An open β-sheet surface poses a twofold chemical problem: a binder must replace the water around exposed backbone groups while fitting a mixture of nonpolar, aromatic and charged side chains. The site here was such a surface on a bacterial TDP-4-oxo-6-deoxy-alpha-D-glucose-3,4-oxoisomerase, and the binder was an 81-residue miniprotein. All structures and binding outcomes were computed, and none was measured.

Target sequence: MTKIINLPKITDPRGNLTFLQYPNQIPFEIERTFWTYDVPGGEIRGGHAYHKQEEIIIALSGSFDVVITNLDGSVEKYSLNRSYYGLYLPAKTWRHIENFSTNSLALHISSDAFSKDDYIRDFEYLKKLSNE

Starting binder: MDELSLDLPFGPHIIIIAILPADLSSEEERREAVVEFAAEALRRYFPDDDDLELERAEIELVQFASDSDGFAAIAYFRRRR

Here is the predicted structure of the unmutated complex.
């Protein structure tokens, strides 16, 4: 189930620090991270699901909305704007990301190494898999 | 506009995210500050983890909503298992 995970926040005169690891904060072992920055205004990222990959999405800077499209077509929107909130996305969860602020920095933490065969880029195909 | 990706095989890992105000220090000095801050936090909050080692630290400059500059850093510590 897609959900917000509260991450530990440590405040210090030098700044703020957050940490995460399996199984203490997140439900999968970390195999990869990736991040995006300098997203042009009005751009949308994502529009896919994964067969096996689980992930956490964190706003390291700025803000953006992660939009989940459920199999019945209903939509859940999660606005991320703090580095100590992680959005957990299980496998087979259709998502896109929109409404990036200026200087947004989105960190993705993944359960799997990159695999283009793991992508589901057709929502109707995702629905078919889930009905089987 | 760009996407950067790191493979982290042979876990397990702890990821440290640090958000720090900018200063006039070089990128190298900012990296060293992040590594020191993360190491101190690990000693404080994970005192029994003697087998952690820094695998990587990535630094990105960010701009806070108040127009001051800062940086986000992501430090990756590997547990020996």
């Amino acid at each position: 189930m897609t959900k917000i995970i509260n991450l530990p926040k440590i405040t210090d005169p030098r700044g703020n620090l957050t940490f995460l690891q399996y199984p203490n904060q997140i439900p999968f072992e970390i195999e990869r991270t990736f991040w995006t920055y300098d997203v042009p205004g009005g751009e949308i990222r994502g529009g896919h699901a994964y067969h096996k990959q689980e992930e956490i999405i964190i706003a390291l800077s700025g803000s953006f909305d992660v939009v989940i499209t459920n199999l019945d077509g209903s939509v859940e929107k999660y606005s991320l704007n703090r580095s100590y909130y992680g959005l957990y996305l299980p496998a087979k969860t259709w998502r896109h990301i929109e409404n990036f602020s200026t200087n947004s920095l989105a960190l993705h933490i993944s359960s799997d190494a990159f695999s283009k065969d793991d992508y589901i880029r057709d929502f109707e195909y995702l629905k078919k898999l889930s009905n089987e | 506009m760009d996407e950067l990706s790191l493979d982290l095989p042979f876990g397990p890992h702890i990821i440290i995210i640090a958000i720090l105000p900018a200063d006039l220090s070089s990128e190298e000095e900012r990296r060293e500050a992040v590594v020191e801050f993360a190491a101190e936090a690990l000693r404080r909050y994970f005192p029994d983890d003697d087998d952690l080692e820094l695998e990587r630290a990535e630094i990105e400059l960010v701009q806070f909503a108040s127009d001051s500059d800062g940086f986000a850093a992501i430090a990756y510590f590997r547990r020996r298992r």

Each candidate was made from, and compared with, the best design so far, called the reference. Residues belong to the binder unless identified as the target's.

## Leu8Tyr

Leu8, in the loop after the first strand, formed a backbone hydrogen bond with target Glu31. Replacing it with tyrosine made the candidate far less likely to bind, by the model. No reliable complex emerged. The larger ring may have disturbed the loop, although the contacts did not reveal a cause.

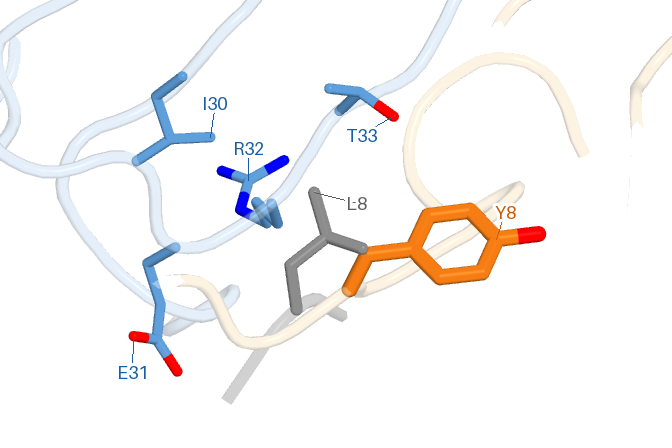
Leu8Tyr near target Ile30, Glu31, Arg32 and Thr33, with the old side chain gray, the new one orange and target residues blue. These views use one predicted model apiece and draw its polar contacts as dashes; the text goes by what most predictions agree on, which may be fewer bonds.

## Met1Ala

The N-terminal Met1 had no persistent contact with the target. With alanine there, predicted affinity was essentially unchanged. Ala1 only grazed target Arg45, suggesting that this terminus contributed little in the starting design.

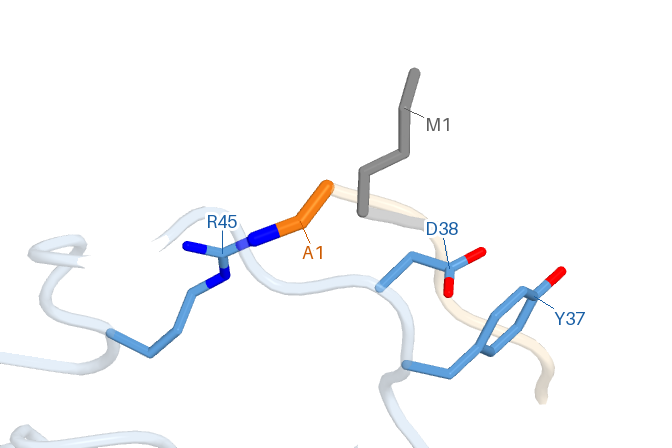
Met1Ala with target Tyr37, Asp38 and Arg45.

## Ile17Asp

Ile17, in the second strand, hydrogen-bonded through its backbone to target Thr18 and packed against target Leu60 and Leu107. Predicted affinity fell sharply with aspartate, and the binder could not be placed with confidence. Burying a carboxylate against leucines would strip its water without compensation, a likely reason for the loss.

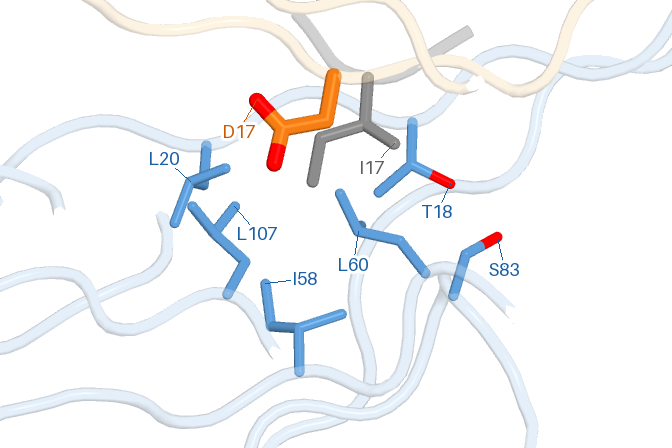
Ile17Asp, overlaid on the reference pose, with target Thr18, Leu20, Ile58, Leu60, Ser83 and Leu107.

## Gln63Arg

Gln63, in the third strand, lightly brushed target Ser61 and Asn103. The arginine candidate performed about as well as the reference in silico. Arg63 rested against target Asn103 but formed no salt bridge, so its charge apparently added little.

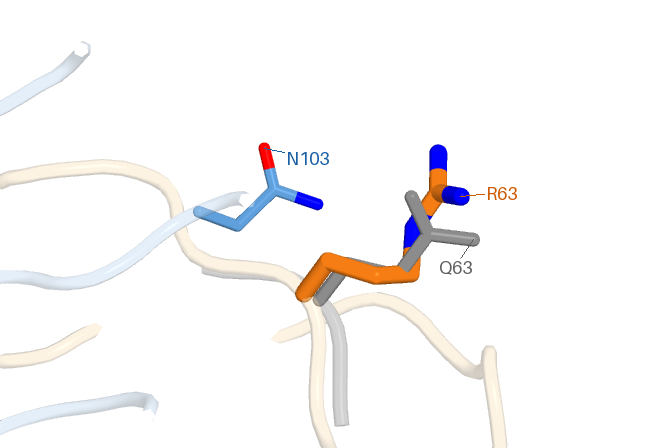
Gln63Arg beside target Asn103.

## Asp2Lys and Pro21Asn

Asp2, in the first strand, lay against target Tyr37 and shared a backbone hydrogen bond with it, while Pro21, just past the second strand, scarcely reached target Arg14. Together, the replacements raised predicted affinity, and this candidate became the reference.

Lys2 kept the contacts with target Tyr37 and added a salt bridge to target Asp38. Asn21, which has the backbone NH that proline lacks, formed a main-chain hydrogen bond with target Arg14. Met1 also settled against target Thr36, Val39 and Arg45. Charge pairing and extended backbone pairing were both plausible causes, but neither replacement was tested alone.

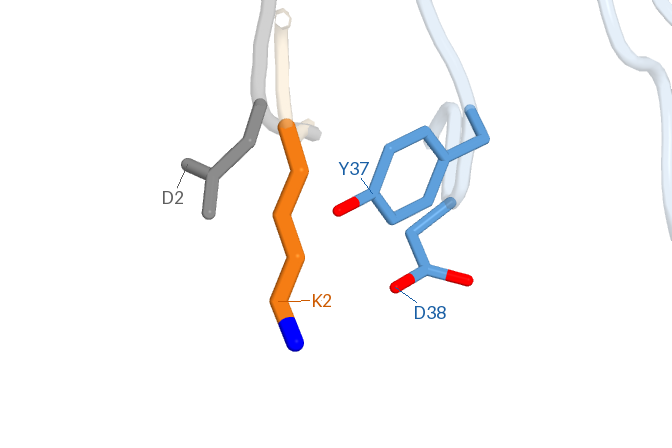
Asp2Lys with target Tyr37 and Asp38.

## Glu36Ala and Tyr76Leu

Glu36, in the helix, had marginal contact with target Arg14. Tyr76, in the fourth strand, both packed against and hydrogen-bonded to target Thr33. The double replacement underperformed in silico and was dropped. Neither new residue held a lasting contact with the target. Leucine lacks tyrosine's reach and hydroxyl, which may explain the decline, though removing an acid near the target's arginine could also have contributed.

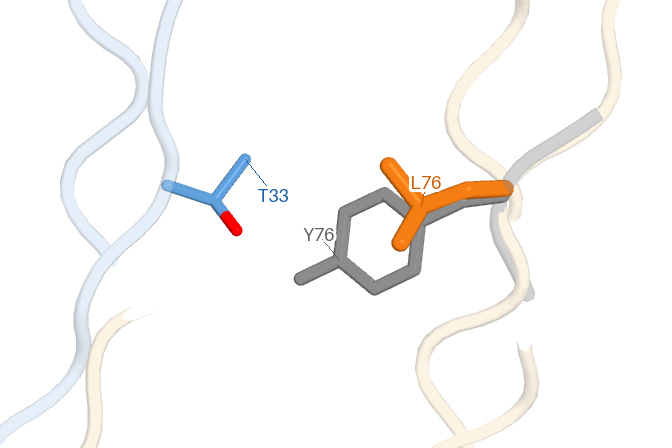
Tyr76Leu beside target Thr33.

## Ala38Pro and Gln63Met

Ala38, in the helix, and Gln63 made only glancing contacts, with target Leu17 and Asn103 respectively. The pair of replacements was computed to be neutral. Pro38 had no regular target contact, and Met63 skimmed target Ser61 and Asn103. Glu32 gained a salt bridge to target Arg14 while some packing was lost elsewhere, so small effects may have cancelled.

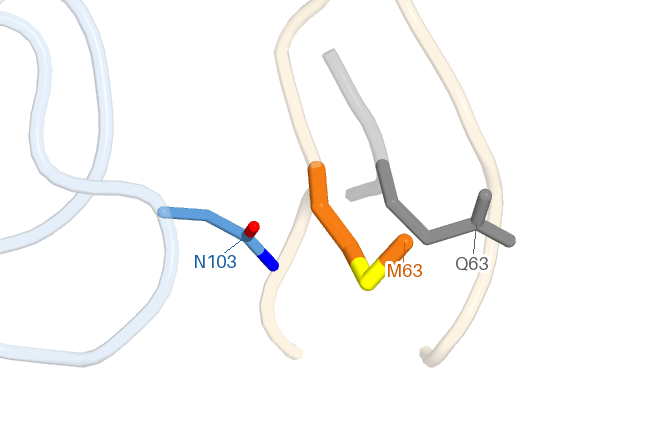
Gln63Met beside target Asn103.

## Ile19Val

Ile19, in the second strand, was joined to target Asn16 by a backbone hydrogen bond. Shortening it to valine left predicted affinity about level. The bond persisted, as might be expected of another β-branched residue well suited to a strand.

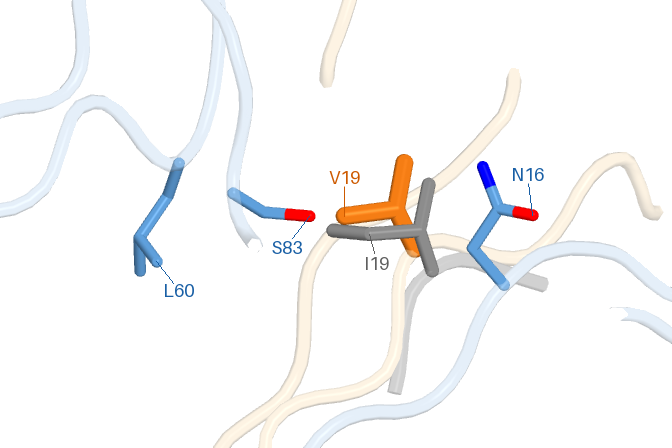
Ile19Val with target Asn16, Leu60 and Ser83.

## Ile17Arg and Glu58Trp

Ile17 paired with the backbone of target Thr18 and packed against target Thr18, Leu60 and Leu107, while Glu58, in the third strand, lay against target Trp35. The candidate carrying both replacements was expected to be a weaker binder.

Arg17 kept the backbone pairing and hydrogen-bonded to target Ser83 and the backbone of target Leu60, but lost target Leu107. Trp58 found no stable contact. Arginine's long chain may have let its charge reach polar partners, as aspartate's could not, while still fitting the nonpolar patch poorly. The share of the loss due to Trp58 remained unknown.

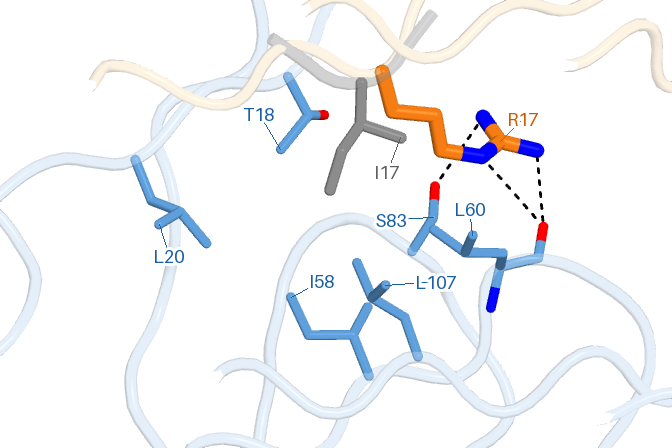
Ile17Arg with target Thr18, Leu20, Ile58, Leu60, Ser83 and Leu107.

## Arg79Tyr

In the reference, Arg79 of the fourth strand was only just in contact with target Gln21. Tyrosine was computed to be unfavorable here, even though it hydrogen-bonded to that glutamine. Packing shifted around target Trp35 and Leu105, but the contacts offered no clear explanation.

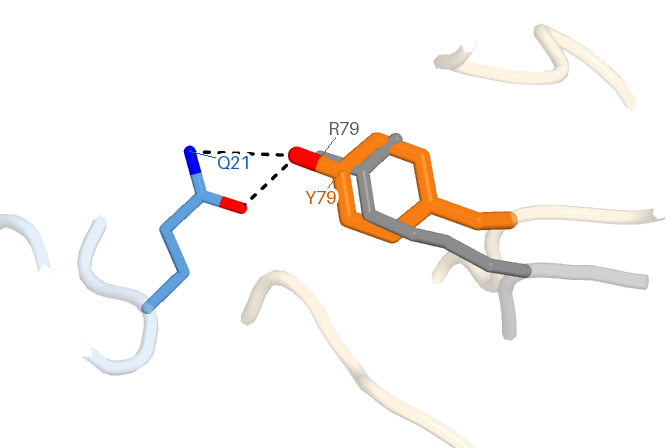
Arg79Tyr beside target Gln21.

## Val62Ala and Ile74Thr

Val62, in the third strand, rested on target Ser61, and Ile74, in the fourth, on target Trp35, Leu60 and Leu107. By the model, the candidate with both smaller residues was about as likely to bind as the reference. Each kept only faint contacts, while Phe64 came to lie against target Ser61, perhaps offsetting the lost packing.

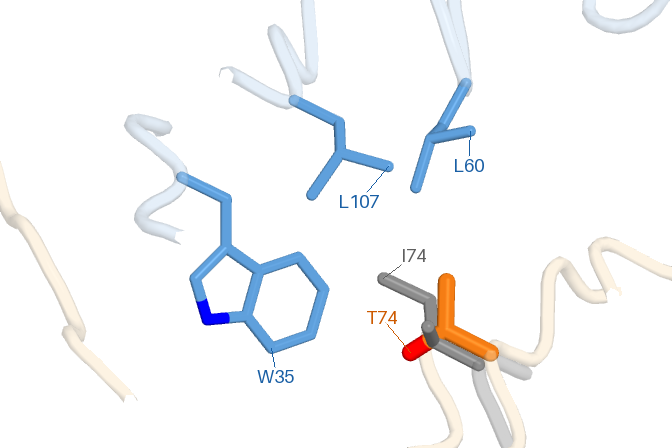
Ile74Thr with target Trp35, Leu60 and Leu107.

## Leu20Val

Leu20, at the end of the second strand, packed against target Arg14. Valine produced no appreciable change in predicted affinity. It barely reached the arginine, which suggested that close side-chain packing here was dispensable.

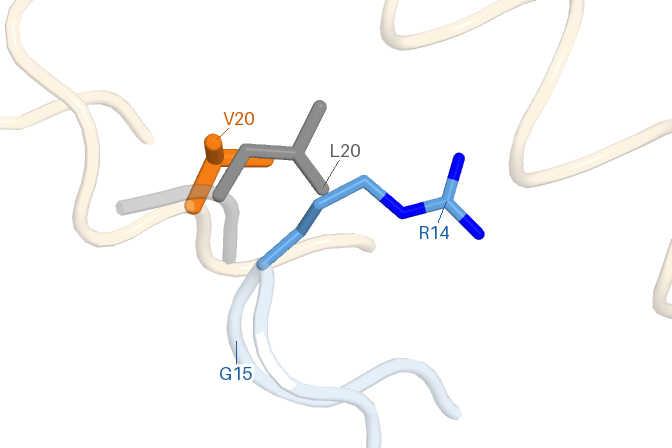
Leu20Val with target Arg14 and Gly15.

## Leu6Phe

Leu6, in the first strand, formed a backbone hydrogen bond with target Thr33. In silico, the phenylalanine candidate roughly matched the reference. The bond remained and the ring gained no target contact, consistent with a mainly backbone role.

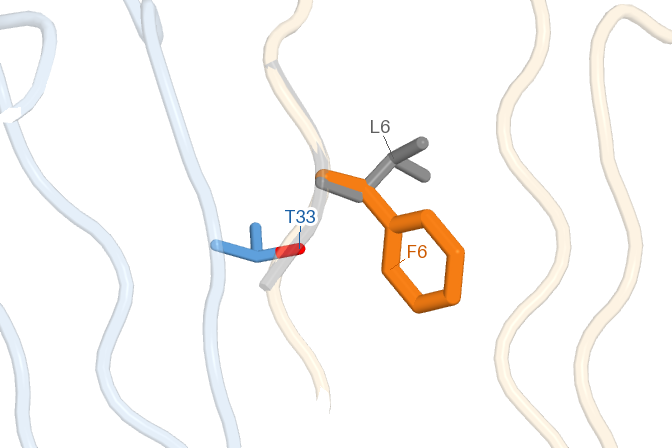
Leu6Phe beside target Thr33.

## Leu4Gly

Leu4, also in the first strand, packed against target Trp35 and hydrogen-bonded to its backbone. The glycine candidate outperformed the reference in silico and replaced it.

Gly4 preserved the backbone bond, and new packing appeared nearby: Lys2 on target Asp38, Ser5 on target Phe34 and Glu60 on target Trp35. Glycine usually destabilizes strands, but here removing the side chain may have relieved crowding around the target's tryptophan and let the neighbors close in.

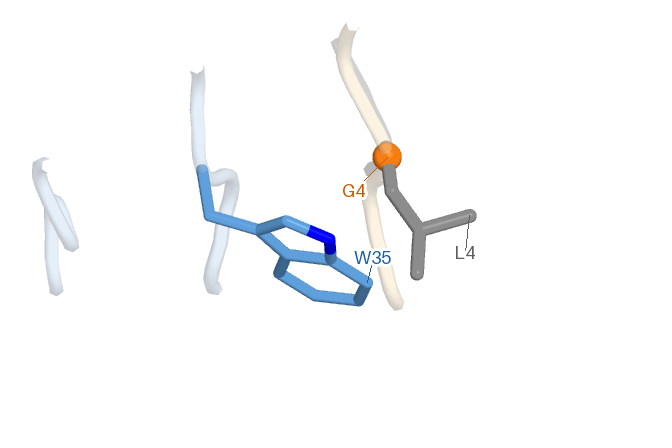
Leu4Gly beside target Trp35.

## Leu20Ala and Ala72Asp

Leu20 lay against target Arg14, and Ala72 of the fourth strand against target Leu60. With both replaced, the candidate was expected to be a much weaker binder, and no dependable binding mode was found. A carboxylate facing the target's leucines was the likelier cause, since position 20 had tolerated valine. However, alanine removes more of that side chain, and the two effects were not separated.

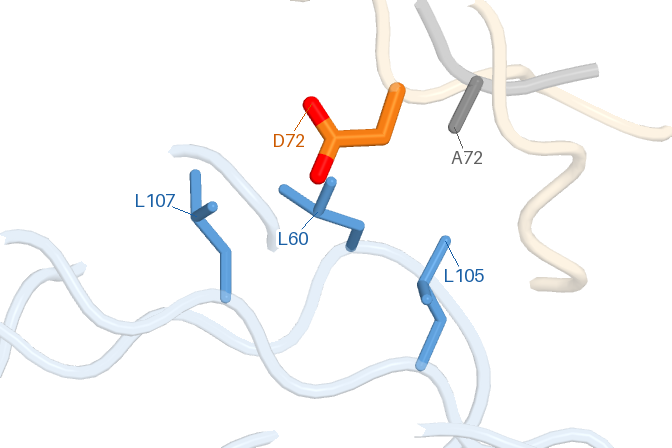
Ala72Asp, overlaid on the reference pose, with target Leu60, Leu105 and Leu107.

## Glu60Phe

Glu60, in the third strand, hydrogen-bonded to target Trp35 and packed against it. Predicted affinity rose with phenylalanine, and the replacement was kept. Phe60 gave up the hydrogen bond but packed against target Trp35, Tyr37 and Leu105, while Ile74 lost contact with the tryptophan. A nonpolar ring probably suited this aromatic and aliphatic cluster better than a partly buried charge.

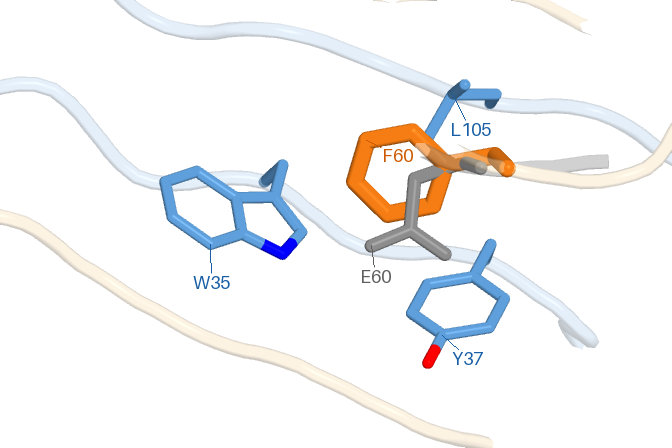
Glu60Phe with target Trp35, Tyr37 and Leu105.

## The resulting design and the site's preferences

The best design carried Asp2Lys, Leu4Gly, Pro21Asn and Glu60Phe. Its interface was modelled with confidence, and it was expected to be a much stronger binder than the starting design.

Final binder: MKEGSLDLPFGPHIIIIAILNADLSSEEERREAVVEFAAEALRRYFPDDDDLELERAEIFLVQFASDSDGFAAIAYFRRRR

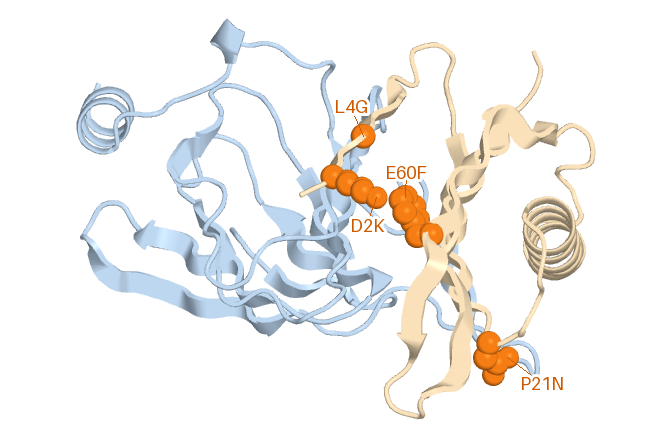
The final complex, with the target pale blue, the binder pale orange and side chains that differ from the start shown as orange spheres.

The predictions favored a binder that paired its backbone with two stretches of the target. Positions 1, 2, 4, 6 and 8 ran along target Glu31 to Asp38, and positions 15, 17, 19 and 21 along target Arg14 to Leu20.

Between these edges, the model preferred nonpolar side chains: isoleucine at 17 and alanine at 72 facing target Leu60, and phenylalanine at 60 against target Trp35, Tyr37 and Leu105, with glycine at 4 apparently leaving room. At the rim, it favored lysine at 2 near target Asp38 together with asparagine at 21, and the retention of Tyr76 against target Thr33 and of Arg79 near target Gln21. Ile15 on target Leu20, Ile30 and Ile109, Phe37 on target Leu17 and its preceding loop, and the salt bridge from Glu40 to target Arg14 also supported the modelled interface but were never varied. Positions 6, 19, 20 and 63 tolerated the single replacements tried.

The predictions argued most strongly against charge facing the target's leucine patch and against tyrosine at 8, and more moderately against tyrosine at 79. An added hydrogen bond was not in itself enough to raise predicted affinity.